The binder, a nanobody, covers a mixed patch of the target: one helical face, the exposed side chains of neighbouring strands, and the loops between them. The target is a RimJ/RimL family protein N-acetyltransferase from Actinomycetes, and the chain used may be only one domain of it. The structures and every effect on binding described here are a prediction model's reasonable guesses; none is a measurement.

Target sequence: MPHSVHLTPLDADGIERLLAVAVAEATEWDVMPPVDGPPGWSPTRQDAFRRFYRQHHEVMYEVVADDRTVGMIRLTPSGHDGVVETGMWLGRSARGQGIGSGALRAVLRRAVESKWKTVVADTTPENAPAIAALVGCGAVVSQVGDRVVGTFVL
Starting binder sequence: QVQLQESGGGLVQAGGSLRLSCAASGSTYGFNKMGWYRQAPGKEREFVAGINWRGSTDYADSVKGRFTISRDNAKNTVYLQMNSLKPEDTAVYYCAVSSSWGSSGSLESSLFYQYWGQGTQVTVSS

Predicted complex (target, then binder):
Amino acid sequence: MPHSVHLTPLDADGIERLLAVAVAEATEWDVMPPVDGPPGWSPTRQDAFRRFYRQHHEVMYEVVADDRTVGMIRLTPSGHDGVVETGMWLGRSARGQGIGSGALRAVLRRAVESKWKTVVADTTPENAPAIAALVGCGAVVSQVGDRVVGTFVL
Amino acid sequence: QVQLQESGGGLVQAGGSLRLSCAASGSTYGFNKMGWYRQAPGKEREFVAGINWRGSTDYADSVKGRFTISRDNAKNTVYLQMNSLKPEDTAVYYCAVSSSWGSSGSLESSLFYQYWGQGTQVTVSS
Repeated sequence: MPHSVHLTPLDADGIERLLAVAVAEATEWDVMPPVDGPPGWSPTRQDAFRRFYRQHHEVMYEVVADDRTVGMIRLTPSGHDGVVETGMWLGRSARGQGIGSGALRAVLRRAVESKWKTVVADTTPENAPAIAALVGCGAVVSQVGDRVVGTFVL
Repeated sequence: QVQLQESGGGLVQAGGSLRLSCAASGSTYGFNKMGWYRQAPGKEREFVAGINWRGSTDYADSVKGRFTISRDNAKNTVYLQMNSLKPEDTAVYYCAVSSSWGSSGSLESSLFYQYWGQGTQVTVSS
């Protein structure tokens, strides 16, 4: 059975659920800005996670698969007219199961509802699963410098 | 509010040097990437150089070896040292920064920079 994937607008309770996923299943520099100190999820870094996500929650969604929070996806205005950027992270246990593609399809529907004209995303050339998700959801992909950029015309 | 203050442009003879600066403010967590773009009269805006928060850089082929991008994270300031300037480098130079964290790593694509300066003119005379 395919996973049931939906998005929930990020709120304070959602931030705590995301933090729990990040602590258990993610590397801190993949999910938040850098904070000084040794690697790992110190209390100081957890508080910084909470502050960062609280400050930016309006463009963010929890990714919910089978009624469990598994990651985050966002729609960030790019500064170019009609263009929005998306990016996501999933906890390690949620990767490779079609959840990323499901989250991407759901956020594209939100972008259409919000009347965006173009959604853009990028990944590394080495990230074959991410490239496959972009192509599978209808992106035109191209290599720009050391990144693969996916463009969705809505 | 993110604000960008560019400086250092001007008129210079071919073969000369200029150093551009762009001080950025208004982000609690700083900027994951900072870059420079330029637009000559009648041309499309083009990428010049970019740098991420860890110091990794990328350059347009036309400026490699002549231009050097750097940043001071404590001041949230990005610099562009431009040496061996040519008349073809004449353009308005724009500072660009991104405060979007998570998954966005492209230094070259302008679509991933949310904030742009007003530009500073660089004119290289023969």

Numbering runs sequentially along each chain, not by an antibody scheme. On the target, Arg51, Phe52 and Gln55 lie on the helix, with the Pro33–Pro34 loop beside them. Arg74, Glu85, Val120, Asp122 and Arg147 belong to strands, and His80 and Gly145 to loops. The patch thus combines greasy surface with both signs of charge. In the starting binder, CDR1 meets the helix through Tyr29, CDR2 reaches Pro34 through Trp53, and the long CDR3 crosses the strands, with Trp101 on Pro33, Pro34 and Phe52, and Phe112 among Glu85, Val120, Ala121, Asp122 and Val149.

## Variant 1: Y29N, S103K

Binder Tyr29, in CDR1, packs on target Pro33, Phe52 and His56, and its side chain hydrogen-bonds to the backbone of Phe52. Ser103, in CDR3, only grazes the target. Against the running best, the Y29N and S103K variant is predicted roughly to tie on affinity, so neither replacement is carried forward. Asn29 keeps contact with Phe52 and gains hydrogen bonds to Gln55 and His56, while Lys103 rests against Asp30. The new polar contacts may offset the lost ring packing.

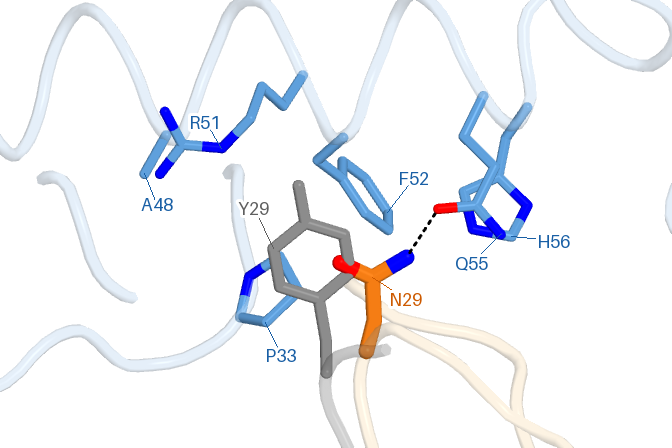
Close-up of Y29N, with the old side chain in gray, the new one in orange and target residues, including Pro33, Phe52, Gln55 and His56, in blue. Throughout, dashed lines are the polar contacts of just the one model drawn; the text follows the consensus of the predictions, so the two can differ.

## Variant 2: Y29R, S106T

The same tyrosine is replaced again, now together with CDR3 Ser106, whose backbone hydrogen-bonds to target Asp122 and which packs on Arg147. Swapped into the running best, the Y29R and S106T change is predicted to impair binding to the target, and the running best stands. Neither new side chain is placed with confidence, so the contacts give no explanation. One possibility is that a charged side chain suits the surface around Pro33 and Phe52 poorly, a cost that uncharged asparagine would not carry.

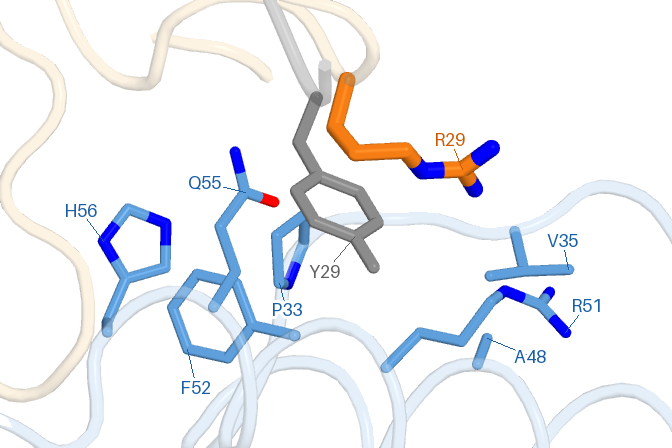
Close-up of Y29R, with target residues including Pro33, Arg51, Phe52, Gln55 and His56.

## Variant 3: S100Y

Binder Ser100, in CDR3, lies at the edge of contact with target Arg74, Thr76 and Glu85. After S100Y, the predicted affinity for the target is about the same, and serine is retained. Tyr100 packs on Arg74 and hydrogen-bonds to it. Elsewhere, Ser104 gives up its hydrogen bond to Glu85 for a backbone one to Arg147, and the backbone of Gly105 lets go of Asp122. The new contacts with Arg74 probably just pay for those losses.

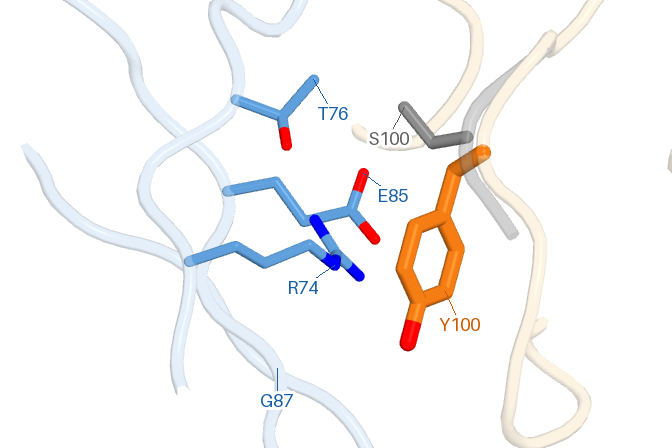
Close-up of S100Y, with target residues Arg74, Thr76, Glu85 and Gly87.

## Variant 4: S109N

Ser109 sits in CDR3 with only a marginal contact to target Val144. Against the running best, the S109N variant is predicted to lose on affinity and is set aside. The model does not settle on a reliable position for Asn109, so no contact accounts for the drop. A larger polar side chain may simply be a poor neighbour for a valine.

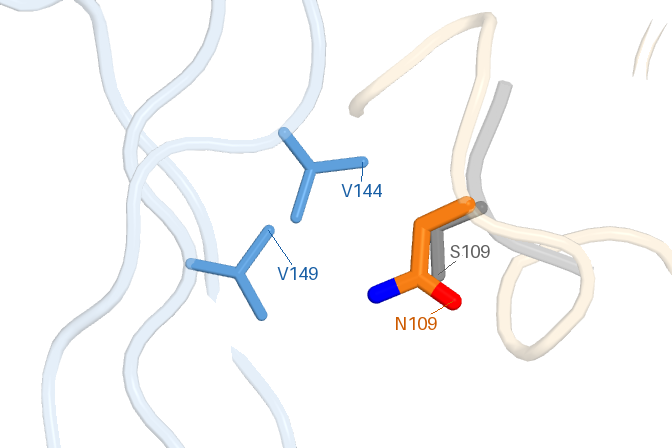
Close-up of S109N, with target residues Val144 and Val149.

## Variant 5: D58E, F112P

Asp58, in CDR2, has no steady contact with the target. Phe112, in CDR3, is buried far more deeply, packing on target Glu85, Val120, Ala121, Asp122 and Val149. Swapped into the running best, the D58E and F112P change is predicted to impair binding to the target, and both original residues stay. The variant's pose is uncertain and the two replacements are not separated. Still, proline is smaller than phenylalanine and has no aromatic ring, so lost greasy packing is a plausible cause.

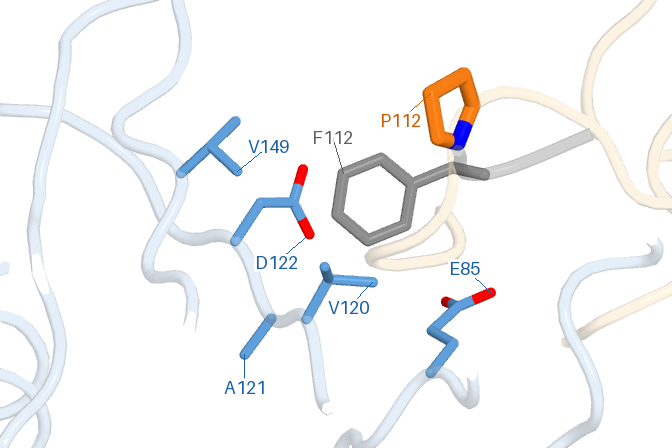
Close-up of F112P, with the variant laid onto the earlier design's pose and target residues Glu85, Val120, Ala121, Asp122 and Val149.

## Variant 6: G105D

Gly105 has no side chain to offer; its backbone hydrogen-bonds to target Asp122, close to Arg147. After G105D, the predicted affinity for the target is higher, and Asp105 joins the running best. The backbone hydrogen bond to Asp122 survives, and the new carboxylate packs on Arg147 and forms a salt bridge with it. This is a single replacement, so the gain belongs to it, most likely through the pairing of opposite charges.

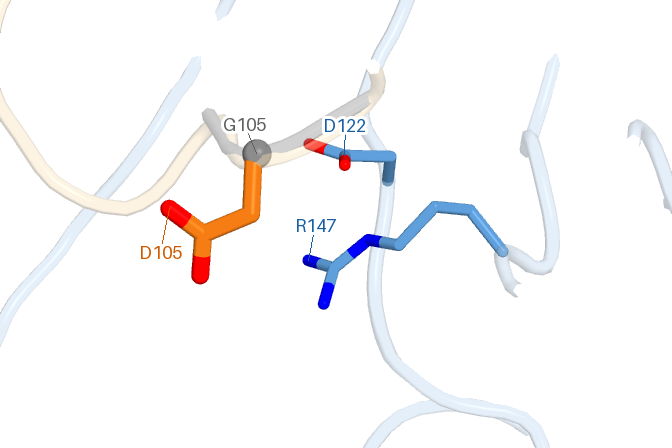
Close-up of G105D, with target residues Asp122 and Arg147.

## Variant 7: Y113W

Binder Tyr113, late in CDR3, comes just within reach of target Ser78 and His80. Against the running best, the Y113W variant is predicted to lose heavily on affinity, and tyrosine is kept. No trustworthy placement emerges for Trp113, so the contacts cannot say why. Tryptophan's greater bulk may be hard to accommodate here.

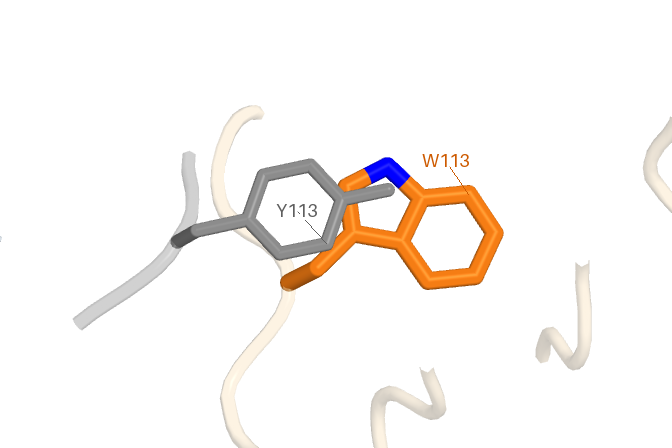
Close-up of Y113W, in which no target residue is close enough to be drawn.

## Variant 8: T28D, Y29F

Both replacements fall in CDR1. Thr28 lightly touches target Gln55, while Tyr29 packs on Pro33, Phe52 and Gln55 and hydrogen-bonds to the backbone of Phe52. Swapped into the running best, the T28D and Y29F change is predicted to boost binding to the target by a large margin, and both replacements are carried forward. Asp28 still only brushes Gln55. Phe29 loses the hydroxyl and its hydrogen bond but packs on Pro33, Arg51 and Phe52. In CDR3, Ser100 now hydrogen-bonds to Glu85 and the backbone of Gly102 to Arg74, while Ser104 loses Asp122. A purely greasy ring may suit the Pro33–Phe52 surface better, though the share due to each replacement is unknown.

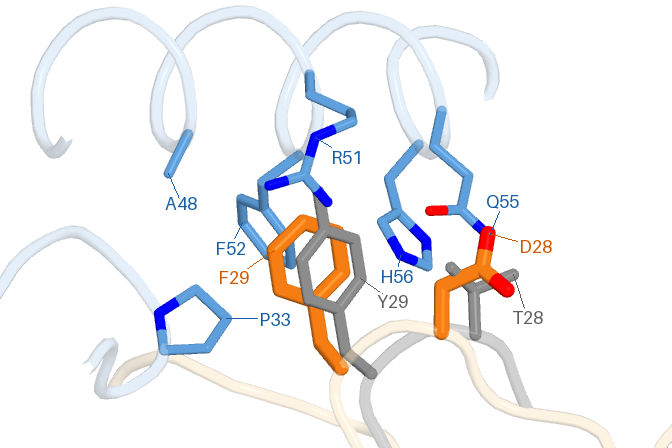
Close-up of T28D and Y29F, with target residues including Pro33, Arg51, Phe52 and Gln55.

## Variant 9: S99T, Y113W

Ser99, in CDR3, has no steady target contact, and Tyr113 again only skims Ser78 and His80. After S99T and Y113W, the predicted affinity for the target is lower, and neither replacement is kept. Thr99 remains out of contact, and Trp113 merely grazes Ser78, Gly79 and His80. Farther off, Trp101 loses a backbone hydrogen bond to Arg74, Ser103 one to the backbone of Met88, and Asp105 its packing on Arg147. The bulk of tryptophan is again a likely suspect, since Y113W also lowers the prediction when made alone.

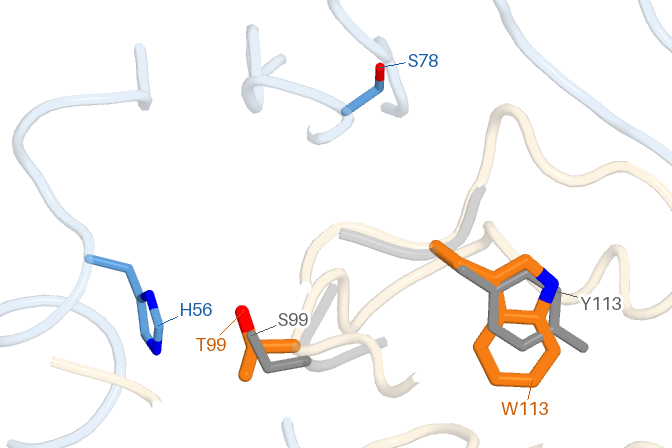
Close-up of S99T and Y113W, with target residues His56 and Ser78.

## Variant 10: S99T, E108R

S99T returns, this time beside a replacement of Glu108, a CDR3 residue that packs on target Val144. Against the running best, the S99T and E108R variant is predicted to win on affinity, and both replacements are carried forward. Thr99 still touches nothing steadily. Arg108 packs on Val144 and also on Gly145, perhaps because its side chain is longer. So small a change in contacts explains the gain only in part.

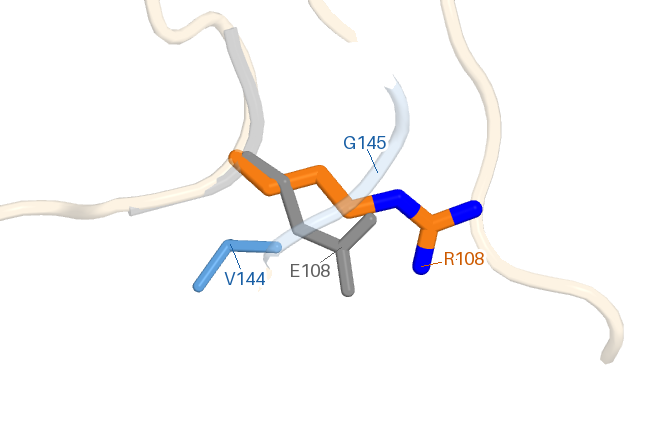
Close-up of E108R, with target residues Val144 and Gly145.

## Variant 11: S103Y, D105H

In the running best, Ser103 packs on target Gly87 and hydrogen-bonds to the backbone of Met88. Asp105 holds its salt bridge with Arg147, although it also sits near the like charge of Asp122. Swapped into the running best, the S103Y and D105H change is predicted to impair binding to the target severely, and it is dropped. Tyr103 moves onto Asp30, and His105 hydrogen-bonds to Arg74 and Glu85 instead. Losing the negative charge opposite Arg147 is a likely contributor, but S103Y may share the blame.

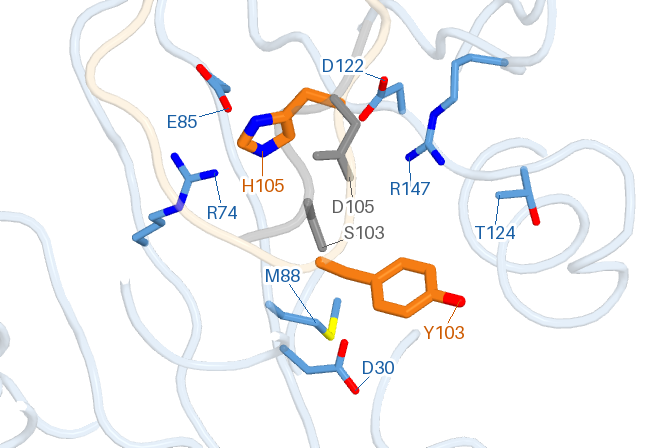
Close-up of S103Y and D105H, with target residues including Asp30, Arg74, Glu85, Asp122 and Arg147.

## Variant 12: F29N, S100E

Phe29 packs on target Pro33, Arg51 and Phe52, and Ser100 hydrogen-bonds to Glu85. After F29N and S100E, the predicted affinity for the target is far lower, and the running best is unchanged. Asn29 retains Pro33 and Phe52 and hydrogen-bonds to Gln55 and His56; Glu100 forms a salt bridge with Arg74 and contacts Thr76. These gains evidently do not compensate. The lost aromatic ring is one plausible reason, but the two replacements cannot be told apart.

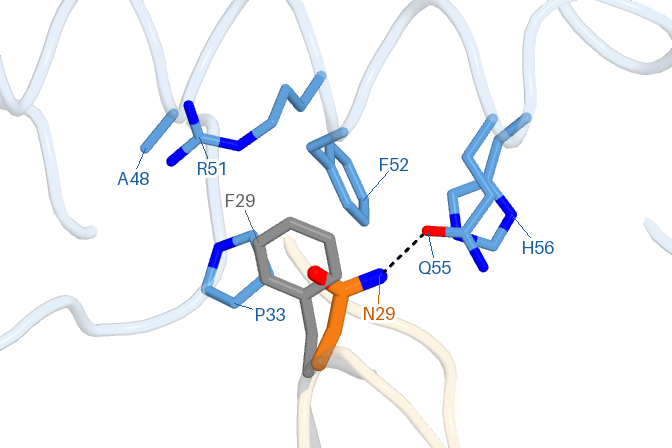
Close-up of F29N, with target residues including Pro33, Arg51, Phe52, Gln55 and His56.

## Variant 13: S100D, S103N, Y113N, Q114N

All four positions are in CDR3. Ser100 hydrogen-bonds to target Glu85, Ser103 to the backbone of Met88, and Gln114 to Glu85 while packing on Ser78; the backbone of Tyr113 hydrogen-bonds to His80. Against the running best, the four-replacement variant is predicted to lose on affinity by a wide margin, and none is adopted. Asp100 forms a salt bridge with Arg74 but lies near the like charge of Glu85. Asn103 hydrogen-bonds to Arg74, Asn113 shifts to Gly79, and Asn114 reaches the backbone of Pro77. Repulsion between Asp100 and Glu85 may contribute; no single replacement can be blamed.

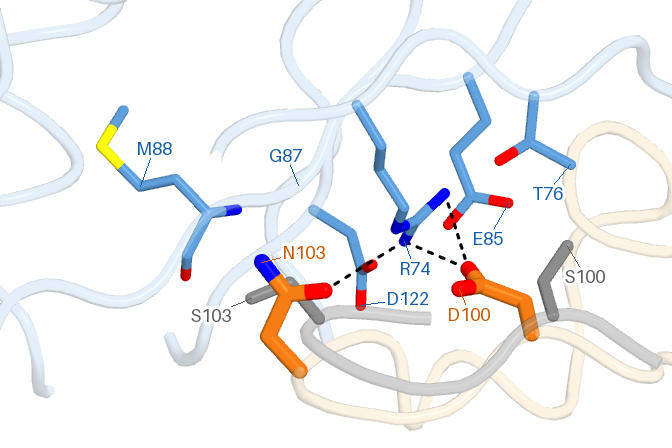
Close-up of S100D and S103N, with target residues including Arg74, Glu85, Gly87, Met88 and Asp122.

## Variant 14: G102D, S103I, S104D, L111H

The backbone of Gly102 hydrogen-bonds to target Arg74, Ser103 contacts Gly87 and Met88, Ser104 hydrogen-bonds to Glu85, and Leu111 packs on His80 and Val120. Swapped into the running best, this CDR3 change is predicted to impair binding to the target severely, and it goes no further. Asp102 does form a salt bridge with Arg74, and His111 packs on His80, Val83 and Val120. But Ile103 hardly meets the target, Ser104's bond to Glu85 is gone, and Asp105 loses its backbone bond to Asp122. Those lost polar contacts may outweigh the new salt bridge.

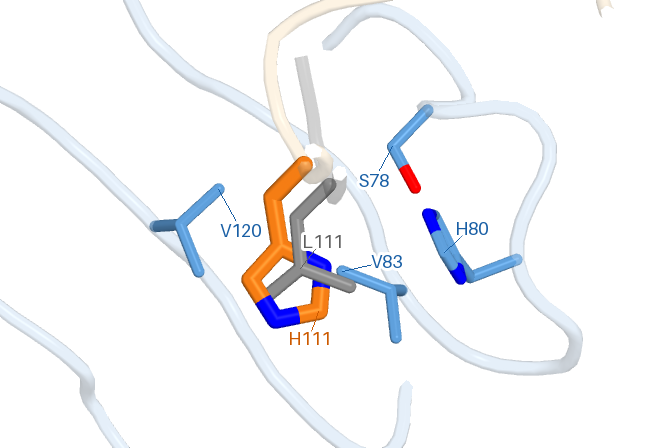
Close-up of L111H, with target residues Ser78, His80, Val83 and Val120.

## Variant 15: N32P, S100T, S106V, S110Y

Asn32, in CDR1, has no steady contact. In CDR3, Ser100 hydrogen-bonds to target Glu85, Ser106 packs on Asp122 and Arg147 with a backbone hydrogen bond to Asp122, and the backbone of Ser110 hydrogen-bonds to His80. After these four replacements, the predicted affinity for the target is higher, and all are carried forward. Pro32 stays out of contact and Thr100 only grazes its neighbours. Val106 keeps its packing without the hydrogen bond, and Tyr110 keeps its backbone bond while adding packing on His80. That extra aromatic contact may help, but the replacements are not separated.

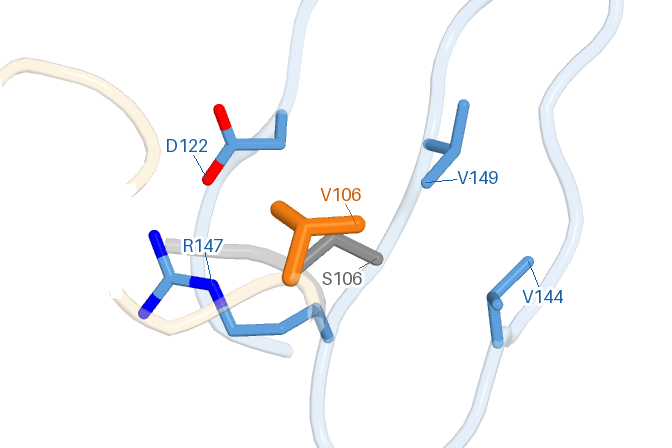
Close-up of S106V, with target residues Asp122, Val144, Arg147 and Val149.

## The final design

This last variant is the overall best, predicted to bind far better than the starting binder. It carries T28D, Y29F, N32P, S99T, S100T, G105D, S106V, E108R and S110Y.

Final binder sequence: QVQLQESGGGLVQAGGSLRLSCAASGSDFGFPKMGWYRQAPGKEREFVAGINWRGSTDYADSVKGRFTISRDNAKNTVYLQMNSLKPEDTAVYYCAVSTTWGSSDVLRSYLFYQYWGQGTQVTVSS

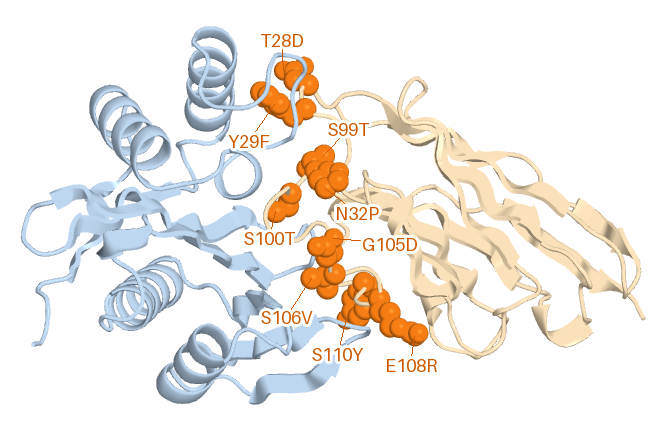
The whole final complex, with the target in pale blue, the binder in pale orange and the side chains that differ from the start as orange spheres.

## What this target wants from a binder

The predictions favor an aromatic, preferably greasy residue at binder position 29, against target Pro33 and Phe52. Phenylalanine arrives with T28D in a large gain; arginine appears only in a weaker variant, and asparagine in one tie and one large loss. Trp53 and Trp101 also cover the proline loop, but neither is tested.

The clearest lesson is at position 105, where an aspartate facing target Arg147 helps on its own. Position 112 appears to want a large greasy ring among Val120, Val149 and their neighbours, and position 111 a greasy leucine near His80, though their replacements are tested only in company. Tyr113 is best left alone: tryptophan lowers the prediction even as a single replacement. Ser109 likewise does better than asparagine.

Arginine at 108, valine at 106 and tyrosine at 110 all belong to improved variants, but their separate shares are unknown. Serine at 103 is the safe choice, since nothing tried there accompanies a gain. At position 100, near both Arg74 and Glu85, small uncharged residues look safest: both acids tried there form a salt bridge with Arg74, yet come with large losses. A new salt bridge, then, is no guarantee of a better predicted binder if it comes at the expense of the contacts around it.